# Mutational analysis of a minibinder against NusB

The target was the bacterial transcription antitermination protein NusB.

Target sequence: MRAESKIRARALQLLYAWDVTDALSLQVIAAGFSNLAGRMSKVIAAAELLAGNVVADVDRLDAEIGSAADNWRLERIGAVERNILRLAVYELHVRAVPPRVAIDEAIQLAHWFAGSKAPGFVNGVLDTIARRMGRL

Starting binder: MKEREILKRVLEENKDLFFTEKNFEKYLSEALLVLDAIKDEDAKRIYIRLIARFLEIEREDRQ

Structure prediction before any mutation:
């Protein structure tokens, strides 16, 4: 597996924990996981930075997801799916990778970590958002 | 509680993926801290599955 895919998977883990604990800051959650040191340390550091950037932008990301998800309220989307979408929409905005890469990686996260309906849902929402952004 | 025991077992079964015993012990302690902060029981189980799947991905990558 490529390091970039591991970074996204780890960032999802951090975002999920942040989202469902309410009381814990991302810094507290990430401090616990930094002790995986050794060959994984660069992956972990990059994931913490990625997750932190997503959290800092979360209100904008959530507004775009809610708009694209048609009549769905963000809180009714499963927390794993919600955070996959946040991560992918952030990546679309910063243009660090081609839009197909951002979408394909989000679909892969959905396959790995969410239910069988999640990849289709994630694909549909991200396709809508990417087209609205003029990226597809 | 039951979710704590499951998380302990998941991490013990993957202890070989950690660089040192000390790194493993700190990771376990801090993962349990996060687990205890989650109020919803279904969310606890999802958290454990995310950890387990991430470790499985790491193991497959080393093969």
């Amino acid at each position: 597996m490529r390091a970039e895919s591991k970074i996204r998977a780890r960032a999802l883990q951090l975002l999920y924990a942040w989202d469902v604990t309410d009381a814990l800051s991302l810094q507290v959650i990430a401090a616990g996981f930094s002790n995986l040191a050794g060959r994984m340390s660069k992956v972990i550091a990059a994931a913490e930075l990625l997750a932190g950037n997503v959290v800092a932008d979360v209100d904008r990301l959530d507004a775009e997801i809610g708009s694209a998800a048609d009549n769905w309220r963000l809180e009714r989307i499963g927390a794993v799916e919600r955070n996959i979408l946040r991560l992918a929409v952030y990546e679309l905005h910063v243009r660090a990778v081609p839009p197909r890469v951002a979408i394909d990686e989000a679909i892969q996260l959905a396959h790995w970590f969410a239910g069988s309906k999640a990849p289709g849902f994630v694909n549909g929402v991200l396709d809508t958002i990417a087209r609205r952004m003029g990226r597809l | 509680m039951k979710e704590r025991e499951i998380l302990k077992r998941v991490l013990e079964e993957n202890k070989d993926l950690f660089f040192t015993e000390k790194n493993f012990e700190k990771y376990l302690s801090e993962a349990l801290l996060v687990l205890d902060a989650i109020k919803d029981e279904d969310a606890k189980r999802i958290y454990i599955r995310l950890i387990a799947r991430f470790l499985e991905i790491e193991r497959e990558d080393r093969q």

All structures and binding effects described here were predicted computationally, and none was measured by experiment.

1. The mutant I46E/R53F/D61P was made from the starting binder, the initial baseline. Binder Ile46 had touched NusB Tyr16, Arg53 had touched NusB Trp112 and Phe113, and Asp61 had bonded to NusB Met1 and Lys6. The mutant was predicted to bind far less tightly and was discarded. Glu46 and Phe53 kept the old partners, but Pro61 only grazed Met1. Proline removed a salt bridge and may have distorted helix 3.

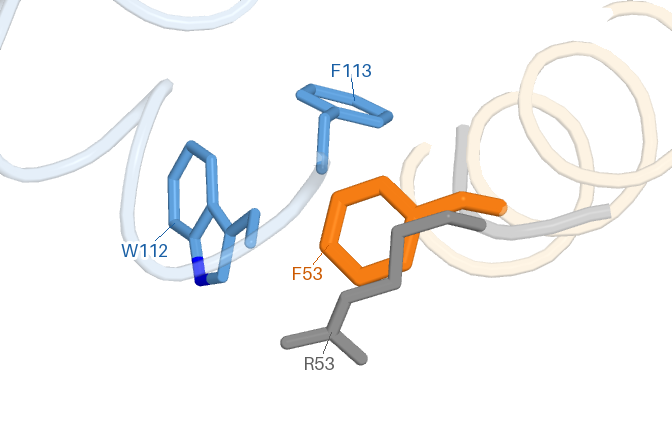
R53F beside NusB Trp112 and Phe113, with the old side chain gray, the new one orange and target residues blue. Throughout, dashed lines are the polar contacts of just the one model drawn; some don't hold up in repeat predictions, and the text doesn't count them.

2. In N23E/A43K/E60R/R62L, Asn23 had brushed NusB residues 35–37, Ala43 had contacted NusB Tyr16 and Val20, Glu60 had lacked a steady partner, and Arg62 had lain near NusB Arg39. Predicted affinity rose, and this mutant became the baseline. Glu23 packed against NusB Met40 and hydrogen-bonded to the backbone and side chain of Ser41, while Leu62 removed a pairing of like charges. Either could have helped; positions 43 and 60 gained no contacts.

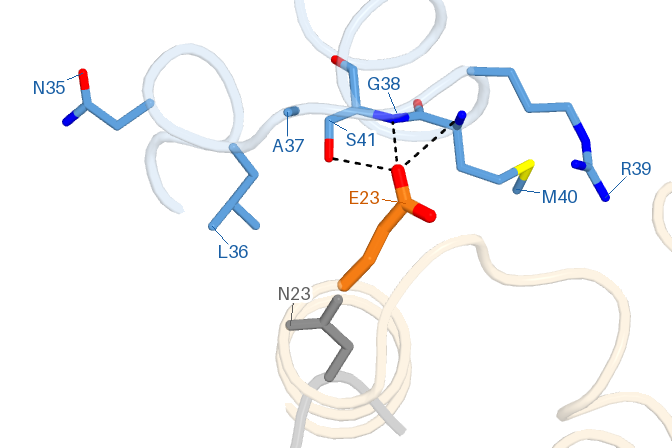
N23E beside NusB Asn35 through Ser41.

3. E23P/Y27K/R53E/D61E replaced residues that had hydrogen-bonded to NusB Ser41, Gln13, Trp112 and Met1, respectively. It showed much poorer modelled binding and was dropped. The binder shifted, Pro23 lost contact, and Lys27 moved to NusB Asn35. Glu53 lacked the bond to Trp112, and Glu61 made no salt bridge to NusB Lys6. Several losses probably added together.

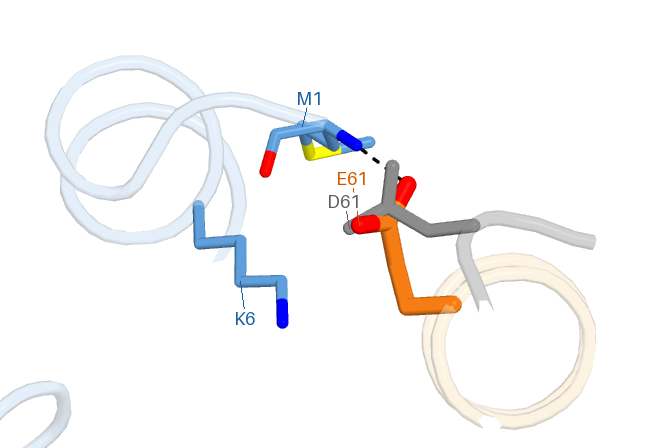
D61E beside NusB Met1 and Lys6.

4. E23A/E30G/E41P/Y47F was built from the same baseline. Glu23 had held NusB Ser41, Glu30 had formed a salt bridge with NusB Arg10, Glu41 had made no steady contact, and Tyr47 had touched NusB Tyr16. Predicted binding was about the same, and the baseline stayed. Ala23 and Gly30 gave up the polar bonds, but the binder shifted, Phe47 reached NusB Phe33, and binder Lys39 paired with NusB Asp22. These gains may have offset the losses.

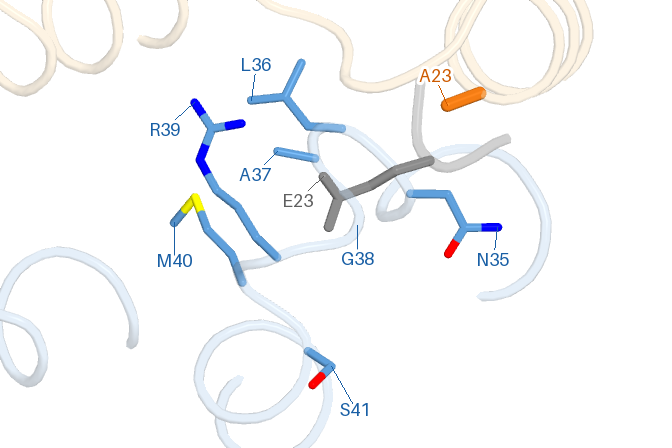
E23A beside NusB Asn35 through Ser41.

5. E30L/V34F/Y47L changed Glu30, the partner of NusB Arg10; Val34, against NusB Ala17 and Ile29; and Tyr47, against NusB Tyr16. With these mutations, binding was expected to weaken greatly, and they were not kept. Leu30 lost the salt bridge, Leu47 stayed on Tyr16, and Phe34 spread across NusB from Leu24 to Phe33. Its bulk may have caused the accompanying shift in pose, in which Glu23 lost its bonds to NusB Ser41.

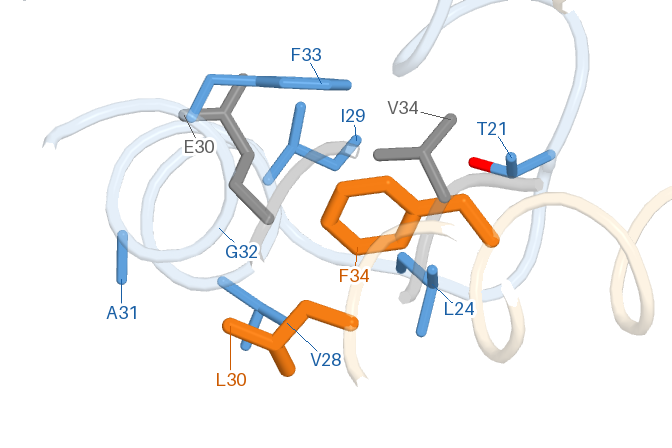
V34F and E30L near NusB Leu24, Ile29, Gly32 and Phe33.

6. In F19Y/K26R/L50F/E58A, Phe19 had touched NusB Gly38, Lys26 had bonded to the NusB Ala31 backbone, Leu50 had rested on NusB Tyr16 and Phe113, and Glu58 had paired with NusB Lys6. Computed binding deteriorated, so the baseline stood. Tyr19 bonded to the Gly38 backbone and Phe50 packed more widely, but the pose shifted. Lost polar bonds at binder positions 23, 26 and 58 apparently outweighed the gains.

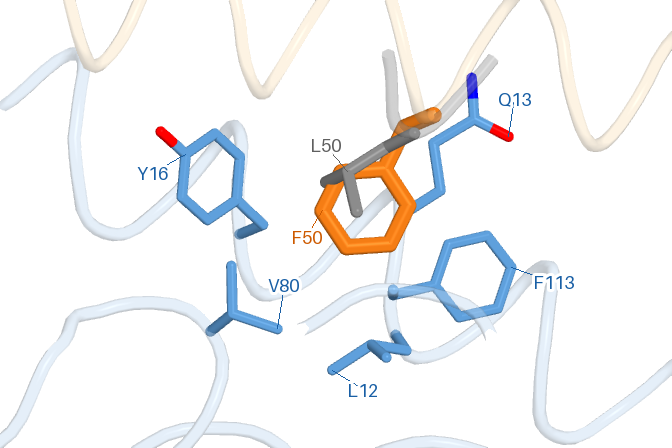
L50F among NusB Leu12, Gln13, Tyr16, Val80 and Phe113.

7. K43F/I51S/R53Y altered Lys43, against NusB Val20; Ile51, just within reach of NusB Gln13; and Arg53, bonded to the NusB Trp112 backbone. The mutant was predicted to bind far less tightly and was set aside. Phe43 added packing against NusB Tyr16 and Ser51 bonded to Gln13, but Tyr53 lacked the arginine's hydrogen bond. That loss, or a polar serine in place of a hydrophobic helix residue, may have been responsible.

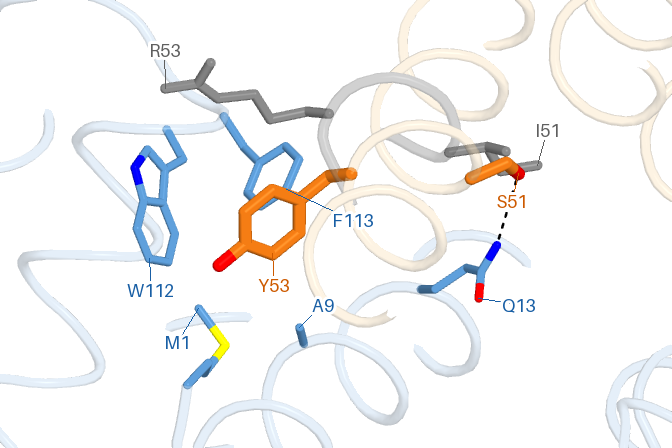
R53Y and I51S near NusB Ala9, Gln13, Trp112 and Phe113.

8. E23Y/K26R/Y27A/V34I replaced the hydrogen-bond partners of NusB Ser41, Ala31 and Gln13, along with the valine against NusB Ala17 and Ile29. The predicted outcome was a loss of affinity, leaving the baseline in place. In a shifted pose, Tyr23 only brushed NusB Asn35, Arg26 and Ala27 had no steady partners, and Ile34 kept only Ile29. Helix 2 had apparently lost much of its grip.

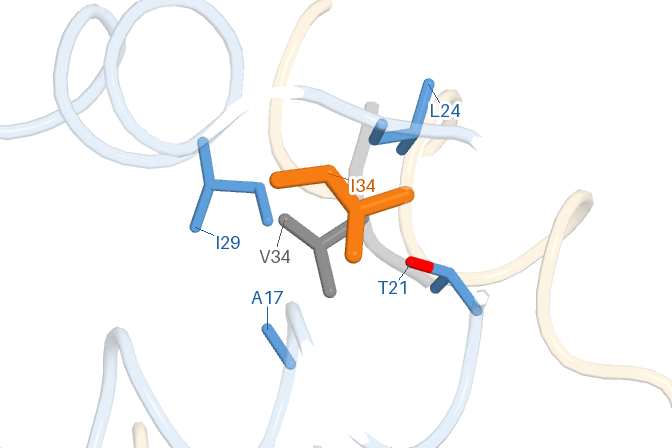
V34I among NusB Ala17, Thr21, Leu24 and Ile29.

9. In Y27F/L33M/E58N, Tyr27 had contacted NusB Gln13, Phe33 and Ile44, binder Leu33 had touched NusB Val28, and Glu58 had paired with NusB Lys6. The mutant showed poorer predicted binding and was discarded. Met33 kept the Val28 contact, but Phe27 retained only Phe33, and Asn58 made no salt bridge. The missing hydroxyl and negative charge were both plausible causes.

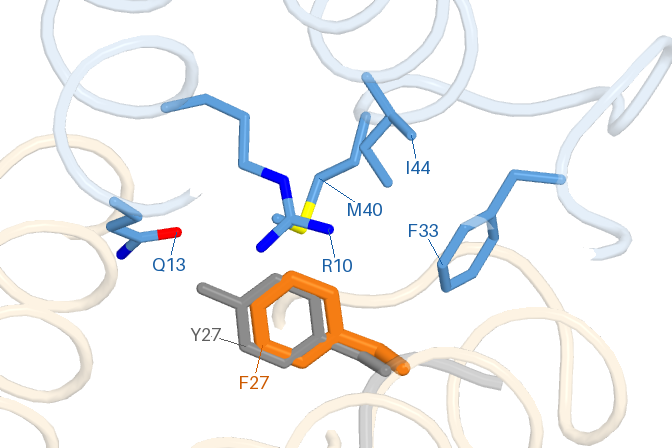
Y27F near NusB Gln13, Phe33 and Ile44.

10. E30D/I51E/F54K changed Glu30, paired with NusB Arg10; Ile51, close to NusB Gln13; and Phe54, against NusB Ala9 and Gln13. It was modelled as much the weaker binder and was not kept. Glu51 bonded to Gln13, but the shorter Asp30 lost the salt bridge, and Lys54 placed a positive charge near Arg10. Repulsion may thus have replaced attraction at that arginine.

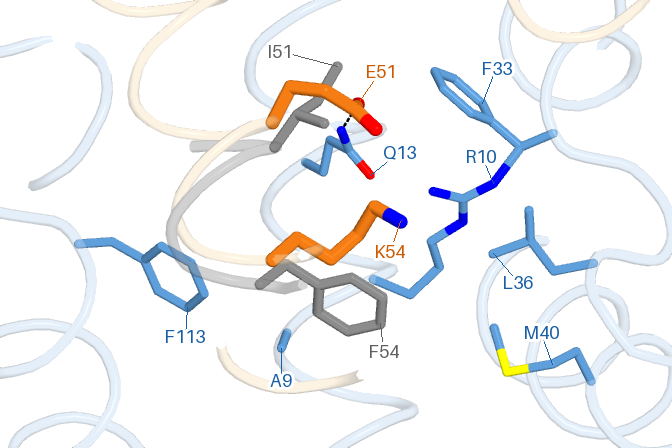
F54K and I51E near NusB Ala9, Arg10 and Gln13.

11. In F19E/R49F/F54Y, Phe19 had touched NusB Gly38, Arg49 had lacked a steady partner, and Phe54 had touched NusB Ala9 and Gln13. With these mutations, binding was expected to strengthen, and the mutant became the baseline. Glu19 hydrogen-bonded to the NusB Arg39 backbone, Phe49 met NusB Phe113, and Tyr54 lay against NusB Lys6 and Ala9. Both the loop bond and the added aromatic packing could have contributed.

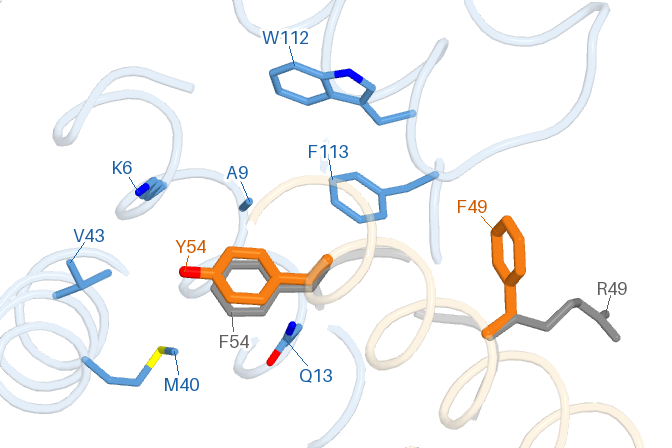
F54Y and R49F near NusB Lys6, Ala9 and Phe113.

12. F18W/E23S/V34S altered Phe18, against NusB Met40; Glu23, bonded to NusB Met40 and Ser41; and Val34, against NusB Ala17 and Ile29. Computed binding deteriorated sharply, and the baseline was retained. Trp18 lay on NusB Leu36 instead, while both serines scarcely reached the target. They were probably too small to maintain the old contacts.

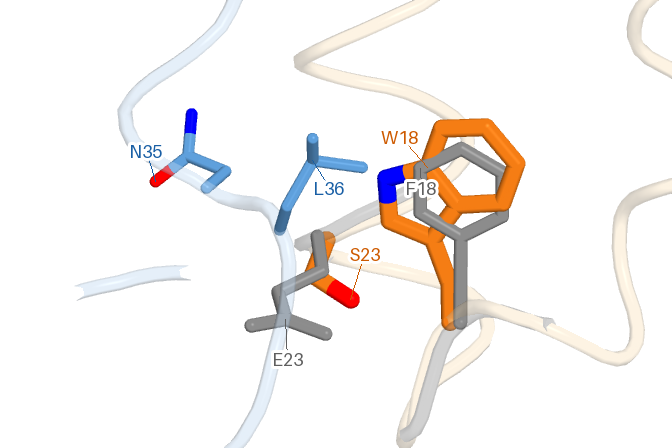
E23S and F18W near NusB Asn35 and Leu36, with the old binder superimposed on the new pose.

13. In F18E/E19R/K43H/Y54Q, Phe18 and Glu19 had contacted NusB residues 38–40, Lys43 had touched NusB Val20, and Tyr54 had touched NusB Lys6 and Ala9. The mutant was predicted to bind less tightly and was dropped. His43 added a hydrogen bond to NusB Tyr16, but the pose shifted and the other new residues made only glancing contact. Losing aromatic packing and placing arginine near NusB Arg39 may both have hurt.

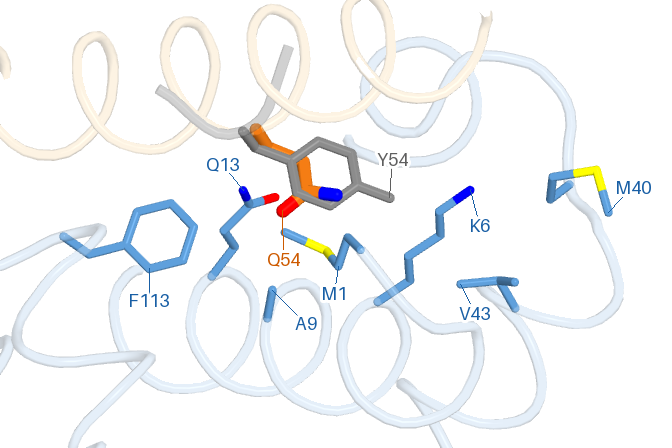
Y54Q near NusB Lys6, Ala9, Gln13 and Phe113.

14. E23V/Y27F/E58V removed the polar groups that had bonded to NusB Met40, Ser41, Gln13 and Lys6. The predicted outcome was a large loss of affinity, so the baseline stood. Val23 settled against NusB Phe33 and Leu36, Phe27 against NusB Phe33, and Val58 against NusB Met40. Nonpolar contact seemed a poor substitute for the hydrogen bonds and salt bridge.

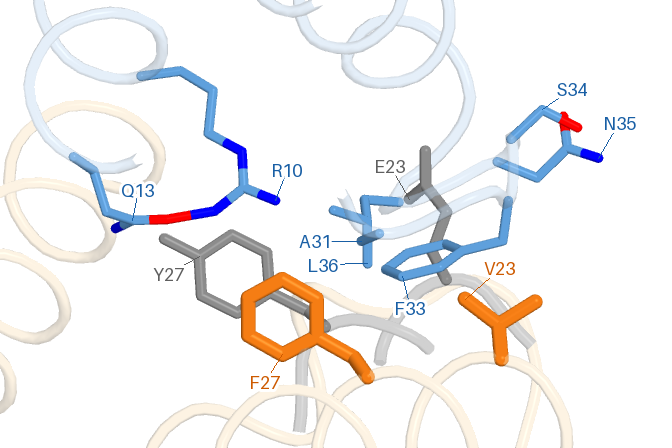
E23V and Y27F near NusB Gln13, Phe33 and Leu36.

15. In E23D/V34A/F49W, Glu23 had bonded to NusB Met40 and Ser41, Val34 had touched NusB Ala17 and Ile29, and Phe49 had touched NusB Phe113. The mutant showed much poorer modelled binding and was discarded. Trp49 stayed on Phe113, but Asp23 kept only the bond to the Ser41 backbone, and Ala34 hardly reached the target. The shortened side chains were the likelier causes.

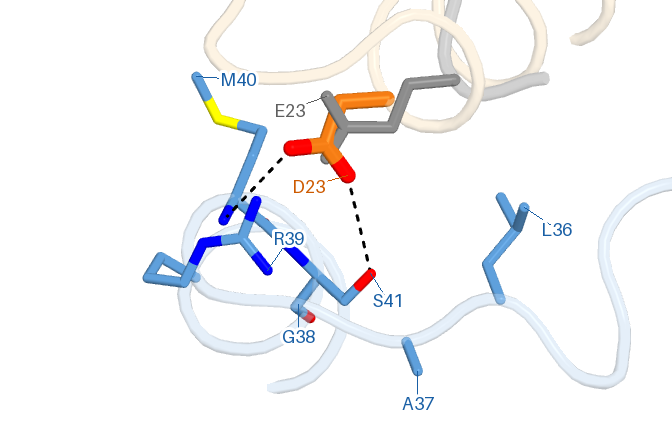
E23D beside NusB Leu36 through Ser41.

16. K22E/E23D/Y54G changed Lys22, which had grazed NusB Leu36; Glu23, bonded to NusB Met40 and Ser41; and Tyr54, against NusB Lys6 and Ala9. It was predicted to be the weaker binder and was not kept. The pose shifted, Glu22 had no steady partner, Asp23 moved to NusB Asn35, and Gly54 made little contact. Glycine removed the ring's packing and may also have loosened helix 3.

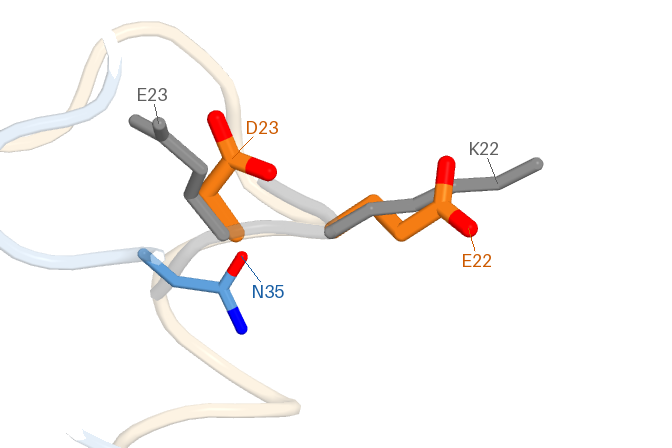
E23D and K22E near NusB Asn35, with the old binder superimposed on the new pose.

The best design was mutant 11, which carried F19E/N23E/A43K/R49F/F54Y/E60R/R62L. It was predicted to bind far better than the starting binder, and its interface was modelled with confidence.

Final binder: MKEREILKRVLEENKDLFETEKEFEKYLSEALLVLDAIKDEDKKRIYIFLIARYLEIERRDLQ

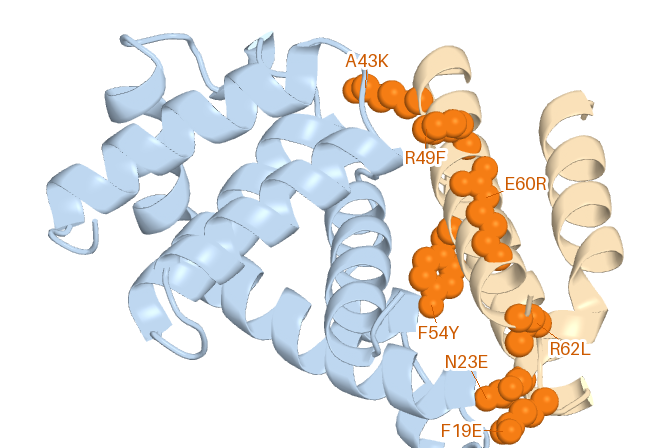
The final complex, with NusB pale blue, the binder pale orange and side chains that differ from the start as orange spheres.

Because mutations always came in groups, the preferences at single positions remained inferences. Along NusB residues 38–41, the predictions favored binder Phe18 for packing, with Glu19 and Glu23 to accept hydrogen bonds. In helix 2, they favored Tyr27, offering a hydroxyl to NusB Gln13 and a ring to NusB Phe33, and a compact Val34 against NusB Ala17 and Ile29. In helix 3, they favored hydrophobic Phe49 and Leu50 on NusB Phe113, Arg53 at the NusB Trp112 backbone, an aromatic residue at position 54, and acidic Glu58 and Asp61 beside NusB Lys6.

The predictions disfavored every mutant that replaced binder Tyr27, Val34, Arg53, Glu58 or Asp61, as well as those that introduced positive charge beside NusB Arg10 or Arg39, or proline at a helical contact. Replacing Glu23 or Glu30 was tolerated only in a shifted pose with new contacts elsewhere. In general, the predictions favored preserving the polar bonds over adding bulk at their expense.